# Editing an antibody Fv against a cyanobacterial 2Fe-2S protein

The target was a 2Fe-2S iron-sulfur cluster binding domain-containing protein from Cyanophyceae.

Target sequence: MKTYQIELLNRSQQVITVAEDQFILDGAEAVGLRLPVGCRYGACVTCAARLIVGEVAQPQAVALKPAQVALGYVLLCVAYPRADCQFEVGLESQKDLYVNPFKGSAGHLSSRIGASDGDSK

Starting Fv, numbered sequentially along each chain: VH: DVQLVESGGGLVQPGGSRKLSCAASGFTFSDFIMHWVRQAPEMGLEWVAYIMQDGYGKYYGDTVKGRFTISRDNPKNTLFLQMTSLRSEDTAMYYCARLNILRDDFIPALDYWGQGTSVTVSS VL: NIMLTQSPSSLAVSAGERVTMSCKSTQSLFSSNYGKHFLAWYQQKPGQSPKLLIYWGSNRFSGVPDRFTGSGSGTDFTLTINSVQPEDLAVYYCHQGVQGTTFGGGTKLEIK

Computed backbone of the complex, before any changes:
Amino acid sequence: MKTYQIELLNRSQQVITVAEDQFILDGAEAVGLRLPVGCRYGACVTCAARLIVGEVAQPQAVALKPAQVALGYVLLCVAYPRADCQFEVGLESQKDLYVNPFKGSAGHLSSRIGASDGDSK
Amino acid sequence: DVQLVESGGGLVQPGGSRKLSCAASGFTFSDFIMHWVRQAPEMGLEWVAYIMQDGYGKYYGDTVKGRFTISRDNPKNTLFLQMTSLRSEDTAMYYCARLNILRDDFIPALDYWGQGTSVTVSS
Amino acid sequence: NIMLTQSPSSLAVSAGERVTMSCKSTQSLFSSNYGKHFLAWYQQKPGQSPKLLIYWGSNRFSGVPDRFTGSGSGTDFTLTINSVQPEDLAVYYCHQGVQGTTFGGGTKLEIK
């Protein structure tokens, strides 16, 4: 069974090992980390984190819009690792999830891995 | 038409085991999260477990965790509940239900339920 | 965990009357992502399985008569039946989808 190293950049760069068929959030909880969690089945964004480096599969992340995925958002509760990853996690990583392009800033979006930015509809 | 048909209930001794099945038809089974919900006689609804579309994510209510196992066979359109170490308080009607979170028909609720199968745990 | 408290536990009314029942949660059920509440209502008639009535707090499911109205926000939700019919005899359950899944204890509606 293939495993990957998942680094949590804003949790003292803690590294956890997560299997390719294990959700990243479940892996974090198994080592005692407490991260935001809601529905656990991809229909809410409470477990969202920002992928900085790496690759995931999250076909069940139905709450994420394409623009949010493009900004690097991942629902940890339904995401499988597909490479070693670096994440910014927690509520502080979610500030750009709800950026509305029509709310006074004309959609100040920064779509890239390694930046904190988001989109909403 | 969406149909969910549970089977496998019956009388079982305390400490015994039983495997319930739910046969699905009329929809793409592998697109849906599936739930088991139970109802003891003259009582309310109690969530038992759910399983993700691909069968890997499995989650259980506190009263059954460690004793029950949810699984699915997507090619056969079938949901299962393996029950072990049964107790009298597990006596209930067991329903399967689907959770609809399709992107183009998003109804975050248990939109269709089966008729239920009865499990009686009697000493 | 989010707990749902329904009230009253039972009530009896005459056909044609307006009925209101309550569901209260220990935490907000609002989703900023959708701008809606993760709250559903189910009807269970005697001897039958539950059927979905309302989702998103106020949206009627397909085939549900318009006399059924869901309302409320945050932690406080109401199911209203504007003119109760004899076939509305049932137990009504609320259900939340924000943190896992839980049901309220139910409200039993009887028709005099």

All structures and binding effects described here were computed rather than measured.

## Round 1: VH Phe106Ile, VL Asn33Gln and VL Gly97Ile

Together, VH Phe106Ile, VL Asn33Gln and VL Gly97Ile raised predicted affinity, giving a new template for further edits. In CDR-L3, VL Ile97 kept glycine's backbone hydrogen bond to target Tyr41 and added packing against that residue. In CDR-L1, the longer VL Gln33 still touched target Val45 and bonded to the Ala63 backbone, but left Tyr98 to pack on Ala63 and bond to Gln68. In CDR-H3, VH Ile106 lost phenylalanine's contact with target Ala43 and only grazed Val62. Covering more of target Tyr41 plausibly helped, although no edit was tested alone.

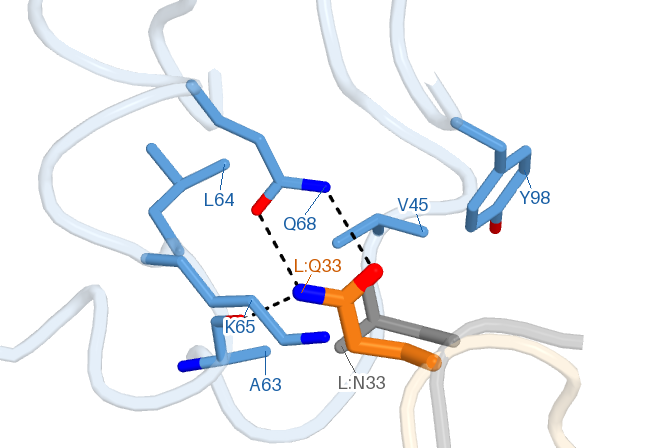
VL Asn33Gln, with the old side chain gray, the new one orange, and target residues including Val45, Ala63, Gln68 and Tyr98 blue. Dashes in these pictures mark polar contacts in a single prediction; some don't hold up in repeat predictions, and the text doesn't count them.

## Round 2: VL Val98Ser

VL Val98Ser was predicted to boost binding and was kept. Both side chains left this CDR-L3 position bonded to target Cys39, backbone to backbone. Elsewhere, hydrogen bonds disappeared between VH Tyr50 and target Cys39, and between VL Ile97 and target Tyr41. The contacts did not explain the gain.

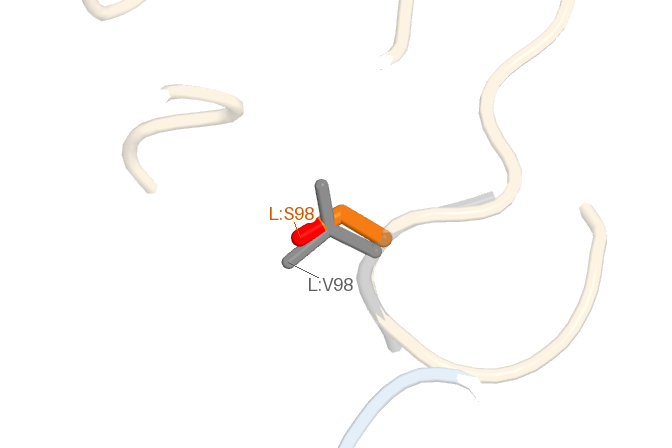
VL Val98Ser, with no target residue near enough to be drawn.

## Round 3: VH Ile101Leu and VH Arg103Tyr

Predicted affinity fell with VH Ile101Leu and VH Arg103Tyr, so the template stood. Within CDR-H3, VH Leu101 kept isoleucine's packing on target Tyr41 and added Ala43, while VH Tyr103 scarcely reached target Val62, where arginine had rested. Hydrogen bonds from VH Gln53 to target Gln60 and from VL Ser32 to target Tyr98 also went. A stiff ring may have fitted less well than flexible arginine, but either edit could have been responsible.

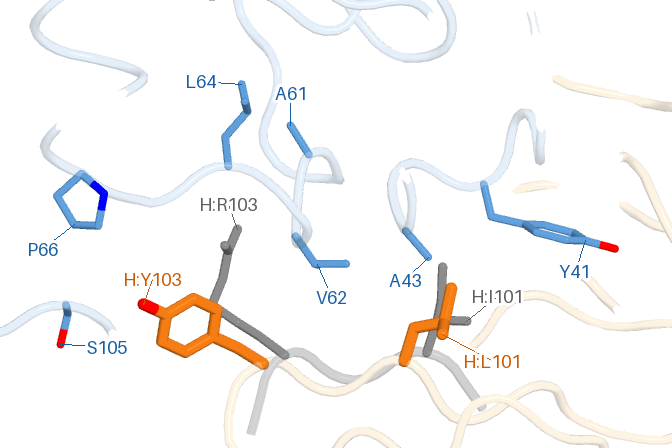
VH Arg103Tyr and VH Ile101Leu, with target residues including Tyr41, Ala43 and Val62.

## Round 4: VH Tyr50Ile

The VH Tyr50Ile variant was predicted to bind far worse and was dropped. This CDR-H2 position still packed against target Tyr41. Further along the loop, VH Met52 and Gln53 lost their contacts with target Gln60, while VH Asp54 gained a hydrogen bond to it. The broad aromatic ring may have supported the loop in a way that the smaller, branched isoleucine could not.

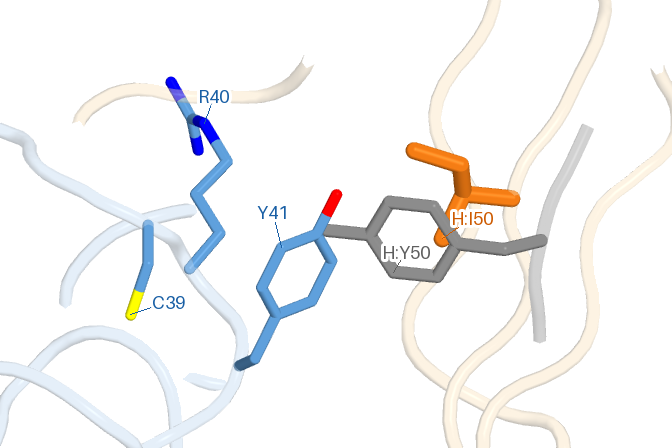
VH Tyr50Ile beside target Cys39, Arg40 and Tyr41.

## Round 5: VH Gln53Pro

VH Gln53Pro was predicted to stabilize the complex and entered the template. Proline gave up glutamine's hydrogen bond to target Gln60 but still lay against it. New hydrogen bonds joined VH His35 to target Tyr41 and the VH Ile101 backbone to target Gln60, although VH Met52 slipped off Tyr41. By restricting the CDR-H2 backbone, proline perhaps seated the surrounding residues more favorably.

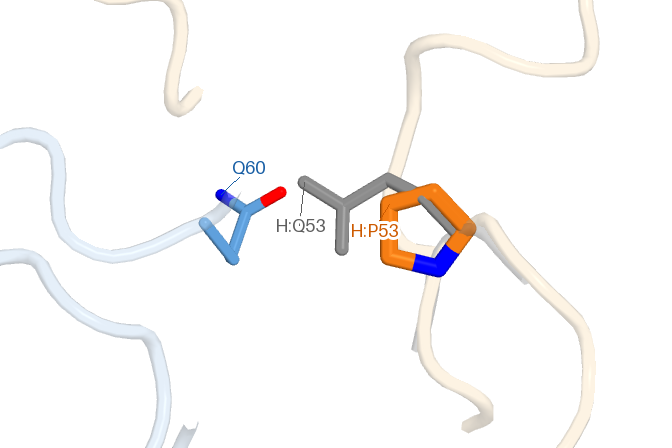
VH Gln53Pro next to target Gln60.

## Round 6: VL Ser98Thr and VL Thr101Ser

The CDR-L3 pair VL Ser98Thr and VL Thr101Ser was predicted to diminish binding and was not kept. Locally, little changed: VL residue 98 retained its backbone bond to target Cys39, and VL residue 101 still only brushed target Tyr41. However, VL Gly100 switched its backbone bond from target Gly38 to Tyr41, and VH His35 lost its bond to that tyrosine. These indirect shifts may have outweighed new packing by VH Met52 and Tyr59.

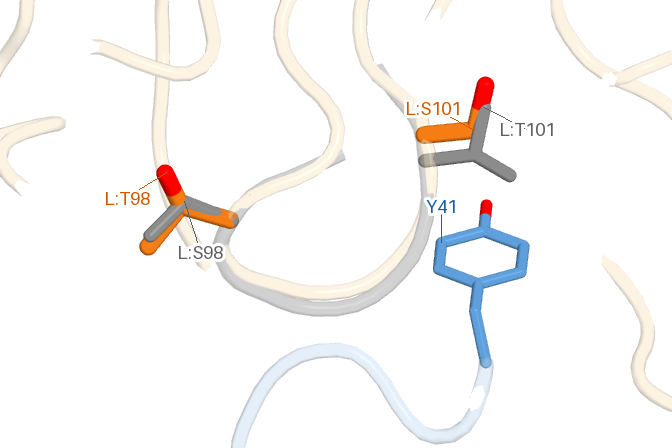
VL Ser98Thr and VL Thr101Ser with target Tyr41.

## Round 7: VH Arg103Trp

With VH Arg103Trp, predicted affinity fell, and arginine stayed. Tryptophan preserved the packing on target Val62, added Ala61 and hydrogen-bonded to the Pro59 backbone, so the contacts did not account for the loss. The bulky ring or the missing charge may have carried a cost, which would also fit the tyrosine tried in round 3.

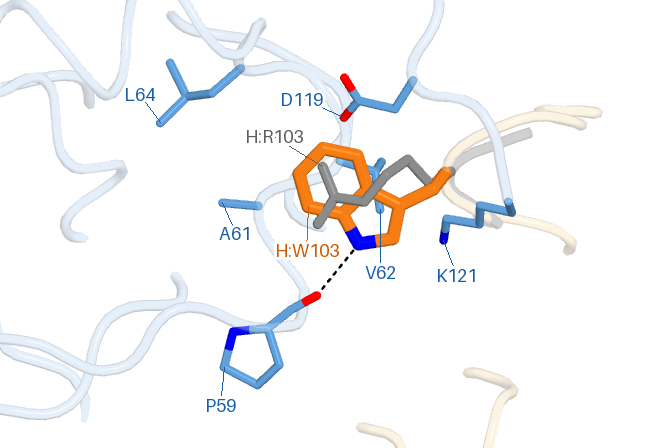
VH Arg103Trp among target residues including Pro59, Ala61 and Val62.

## Round 8: VH Pro53Gln and VL Ile97Pro

Combining VH Pro53Gln with VL Ile97Pro was predicted to destabilize the complex greatly, and both were discarded. The restored VH Gln53 hardly touched target Gln60, where proline had packed, and the hydrogen bonds gained in round 5 vanished. VL Pro97 made a backbone bond to target Tyr41 in place of isoleucine's packing, and VH His35 also came off that residue. Contacts regained by VH Tyr50, Met52 and Tyr59 evidently did not compensate. Undoing a favorable edit and disturbing the packing around target Tyr41 may both have contributed.

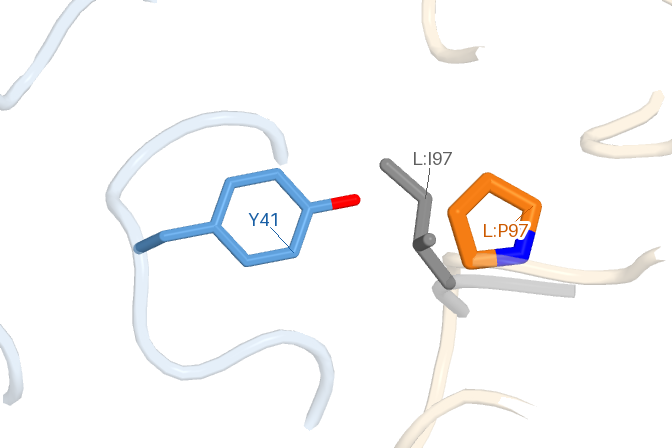
VL Ile97Pro beside target Tyr41.

## Round 9: VH Pro53Lys and VL Ser31Ala

Predicted affinity rose with VH Pro53Lys and VL Ser31Ala, and both were carried forward. VH Lys53 packed on target Gln60 as proline had and added a backbone hydrogen bond to it, perhaps because lysine has the amide hydrogen that proline lacks. VH Asp54 also bonded to target Gln60, VH Met52 returned to target Tyr41, and VL Tyr34 bonded to the target Ala43 backbone. The bonds gained in round 5 were lost, as was that from VL Gln33 to target Gln68. VL residue 31 had no steady target contact before or after, though an indirect contribution remained possible.

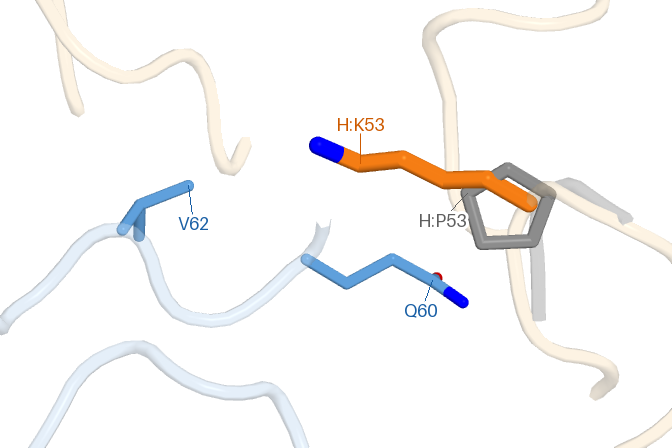
VH Pro53Lys with target Gln60 and Val62.

## Round 10: VH Leu99Glu

VH Leu99Glu made predicted affinity fall sharply and was rejected. Leucine had packed against target Tyr41 from CDR-H3, whereas the glutamate could not be placed reliably, leaving its contacts unknown. A likely explanation was the cost of stripping water from a carboxylate at a site suited to hydrophobic packing.

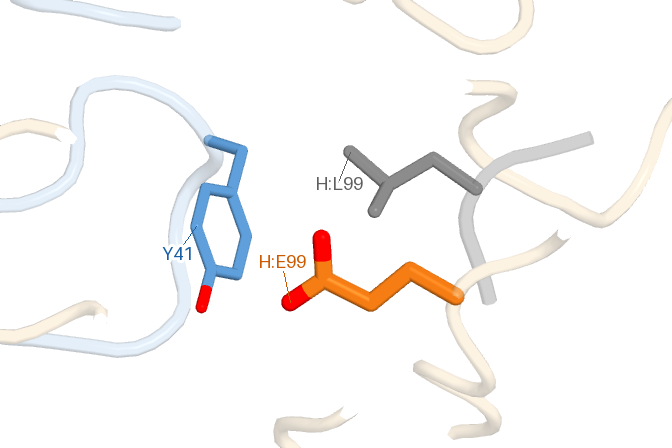
VH Leu99Glu with target Tyr41.

## Round 11: VH Asp54Leu and VL Thr101Asn

A variant carrying VH Asp54Leu and VL Thr101Asn was predicted to bind worse, leaving the template unchanged. In CDR-H2, VH Asp54 had hydrogen-bonded to target Gln60 and Tyr80; leucine, with no polar side-chain atoms, kept only the packing on Tyr80. VH Lys53 and VL Tyr34 lost their hydrogen bonds too. VL Asn101 bonded to target Tyr41, which threonine had merely skimmed, but this apparently fell short of replacing the lost polar contacts.

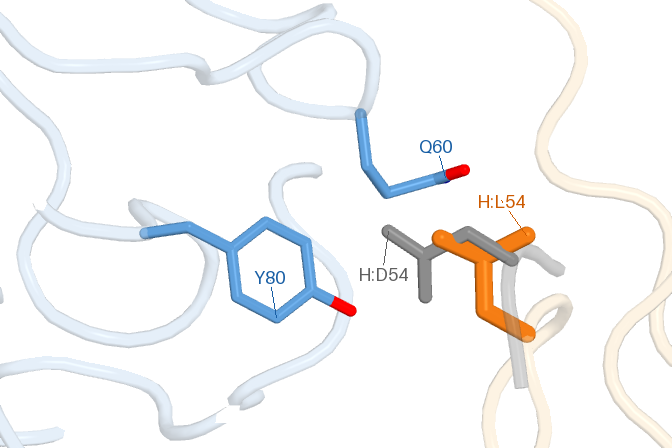
VH Asp54Leu near target Gln60 and Tyr80.

## Round 12: VH Ile33Leu, VH Asp54Phe and VH Gly57Ser

VH Ile33Leu, Asp54Phe and Gly57Ser were together predicted to diminish binding severely, and none was retained. In CDR-H1, VH Leu33 packed on target Tyr41 as isoleucine had, while VH Ser57 made fuller contact with target Phe23 than glycine. VH Phe54 lay against target Pro59 and Tyr80 but forfeited aspartate's hydrogen bonds. Target Gln60 also lost its bond to VH Lys53, and target Tyr41 lost VH Met52's packing and VL Gly100's bond. Again, packing seemed a poor substitute for polar pairing at VH 54, though neither round isolated that position.

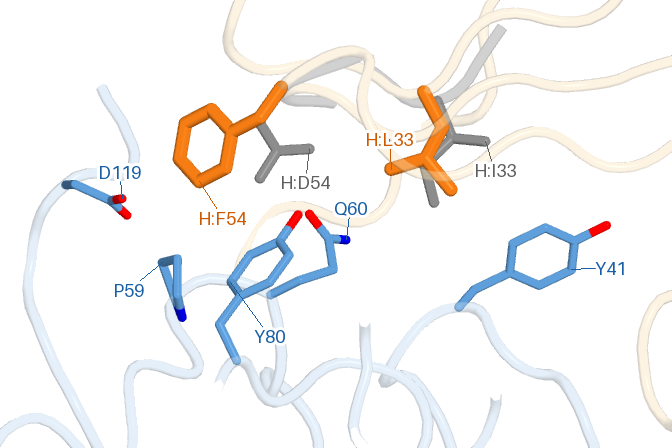
VH Asp54Phe and VH Ile33Leu, with target residues including Tyr41, Pro59, Gln60 and Tyr80.

## Round 13: VH Tyr56Val, VH Ile101Leu and VL Gln99Tyr

Predicted affinity held roughly steady with VH Tyr56Val, VH Ile101Leu and VL Gln99Tyr, so the template was not replaced. The short VH Val56 largely gave up tyrosine's packing on target Asp21 and Tyr80. VH Leu101 kept target Ala43 while trading Val62 for Tyr41, and VL Tyr99 settled against target Gly38, which glutamine had only grazed. Gains and losses may have cancelled.

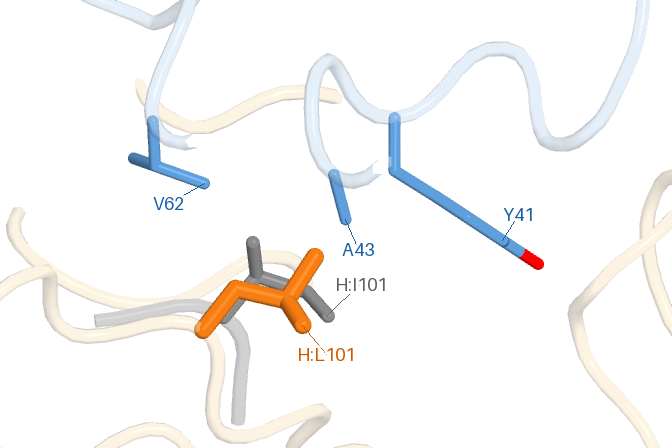
VH Ile101Leu beside target Tyr41, Ala43 and Val62.

## Round 14: VH Gly57Ala, VH Ile101Val and VL Gln33Arg

The combination of VH Gly57Ala, VH Ile101Val and VL Gln33Arg was predicted to bind much worse and was set aside. VH Ala57 gained packing on target Phe23, but the shorter VH Val101 barely reached target Ala43 and Val62, where isoleucine had packed. VL Arg33 replaced a by then loosely engaged glutamine and bonded to the target Ala63 backbone, but brought its positive charge close to target Lys65. VH Lys53 and Asp54 both lost their bonds to target Gln60. Repulsion, looser packing and a displaced CDR-H2 were all plausible causes.

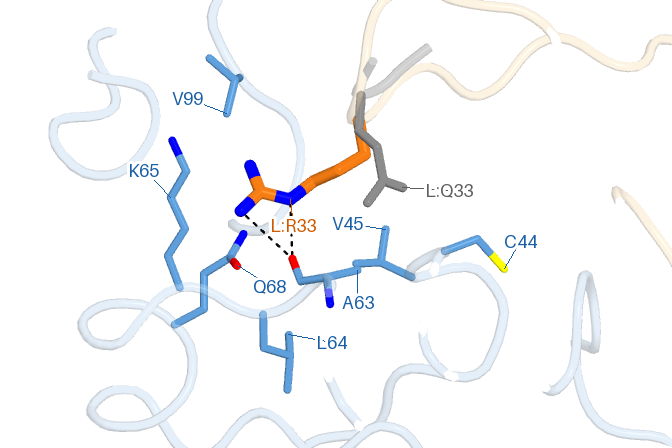
VL Gln33Arg among target residues including Val45, Ala63 and Lys65.

## The resulting design and what the predictions favored

The best design was the template from round 9, predicted to bind far better than the start, with a confidently modelled interface. It carried VH Gln53Lys and Phe106Ile, together with VL Ser31Ala, Asn33Gln, Gly97Ile and Val98Ser.

Final sequence: VH: DVQLVESGGGLVQPGGSRKLSCAASGFTFSDFIMHWVRQAPEMGLEWVAYIMKDGYGKYYGDTVKGRFTISRDNPKNTLFLQMTSLRSEDTAMYYCARLNILRDDIIPALDYWGQGTSVTVSS VL: NIMLTQSPSSLAVSAGERVTMSCKSTQSLFASQYGKHFLAWYQQKPGQSPKLLIYWGSNRFSGVPDRFTGSGSGTDFTLTINSVQPEDLAVYYCHQISQGTTFGGGTKLEIK

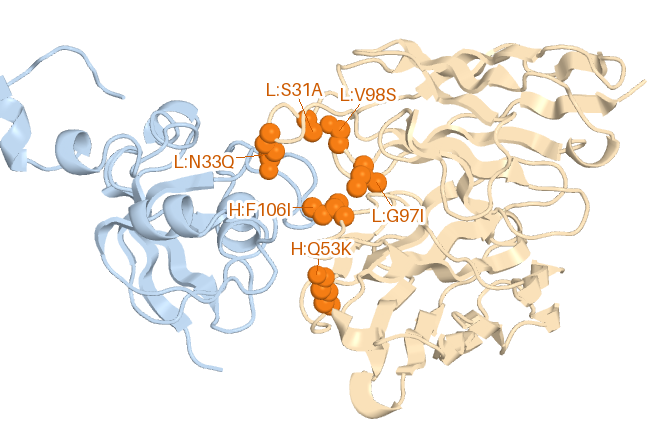
The whole final complex, with the target pale blue, the binder pale orange and side chains that differ from the start as orange spheres.

The predictions favored a largely hydrophobic and aromatic surround for target Tyr41, built from VH Ile33, His35, Tyr50, Met52 and Leu99 and VL Ile97. At target Gln60 and Tyr80 they favored hydrogen-bonding partners, supplied by the VH Lys53 backbone and the short, polar VH Asp54. Target Ala43 and Val62 were covered by side chains long enough to pack there, from VH Ile101, Arg103 and Ile106 and VL Tyr34 and Phe38. At VL 98, which held target Cys39 through its backbone, small serine was preferred to valine.

The clearest things to avoid, each predicted from a single edit, were a negative charge at VH 99, isoleucine in place of the ring at VH 50, and tryptophan at VH 103. Combined edits argued more tentatively against hydrophobic residues at VH 54, a shorter side chain at VH 101, proline at VL 97 and a positive charge beside target Lys65.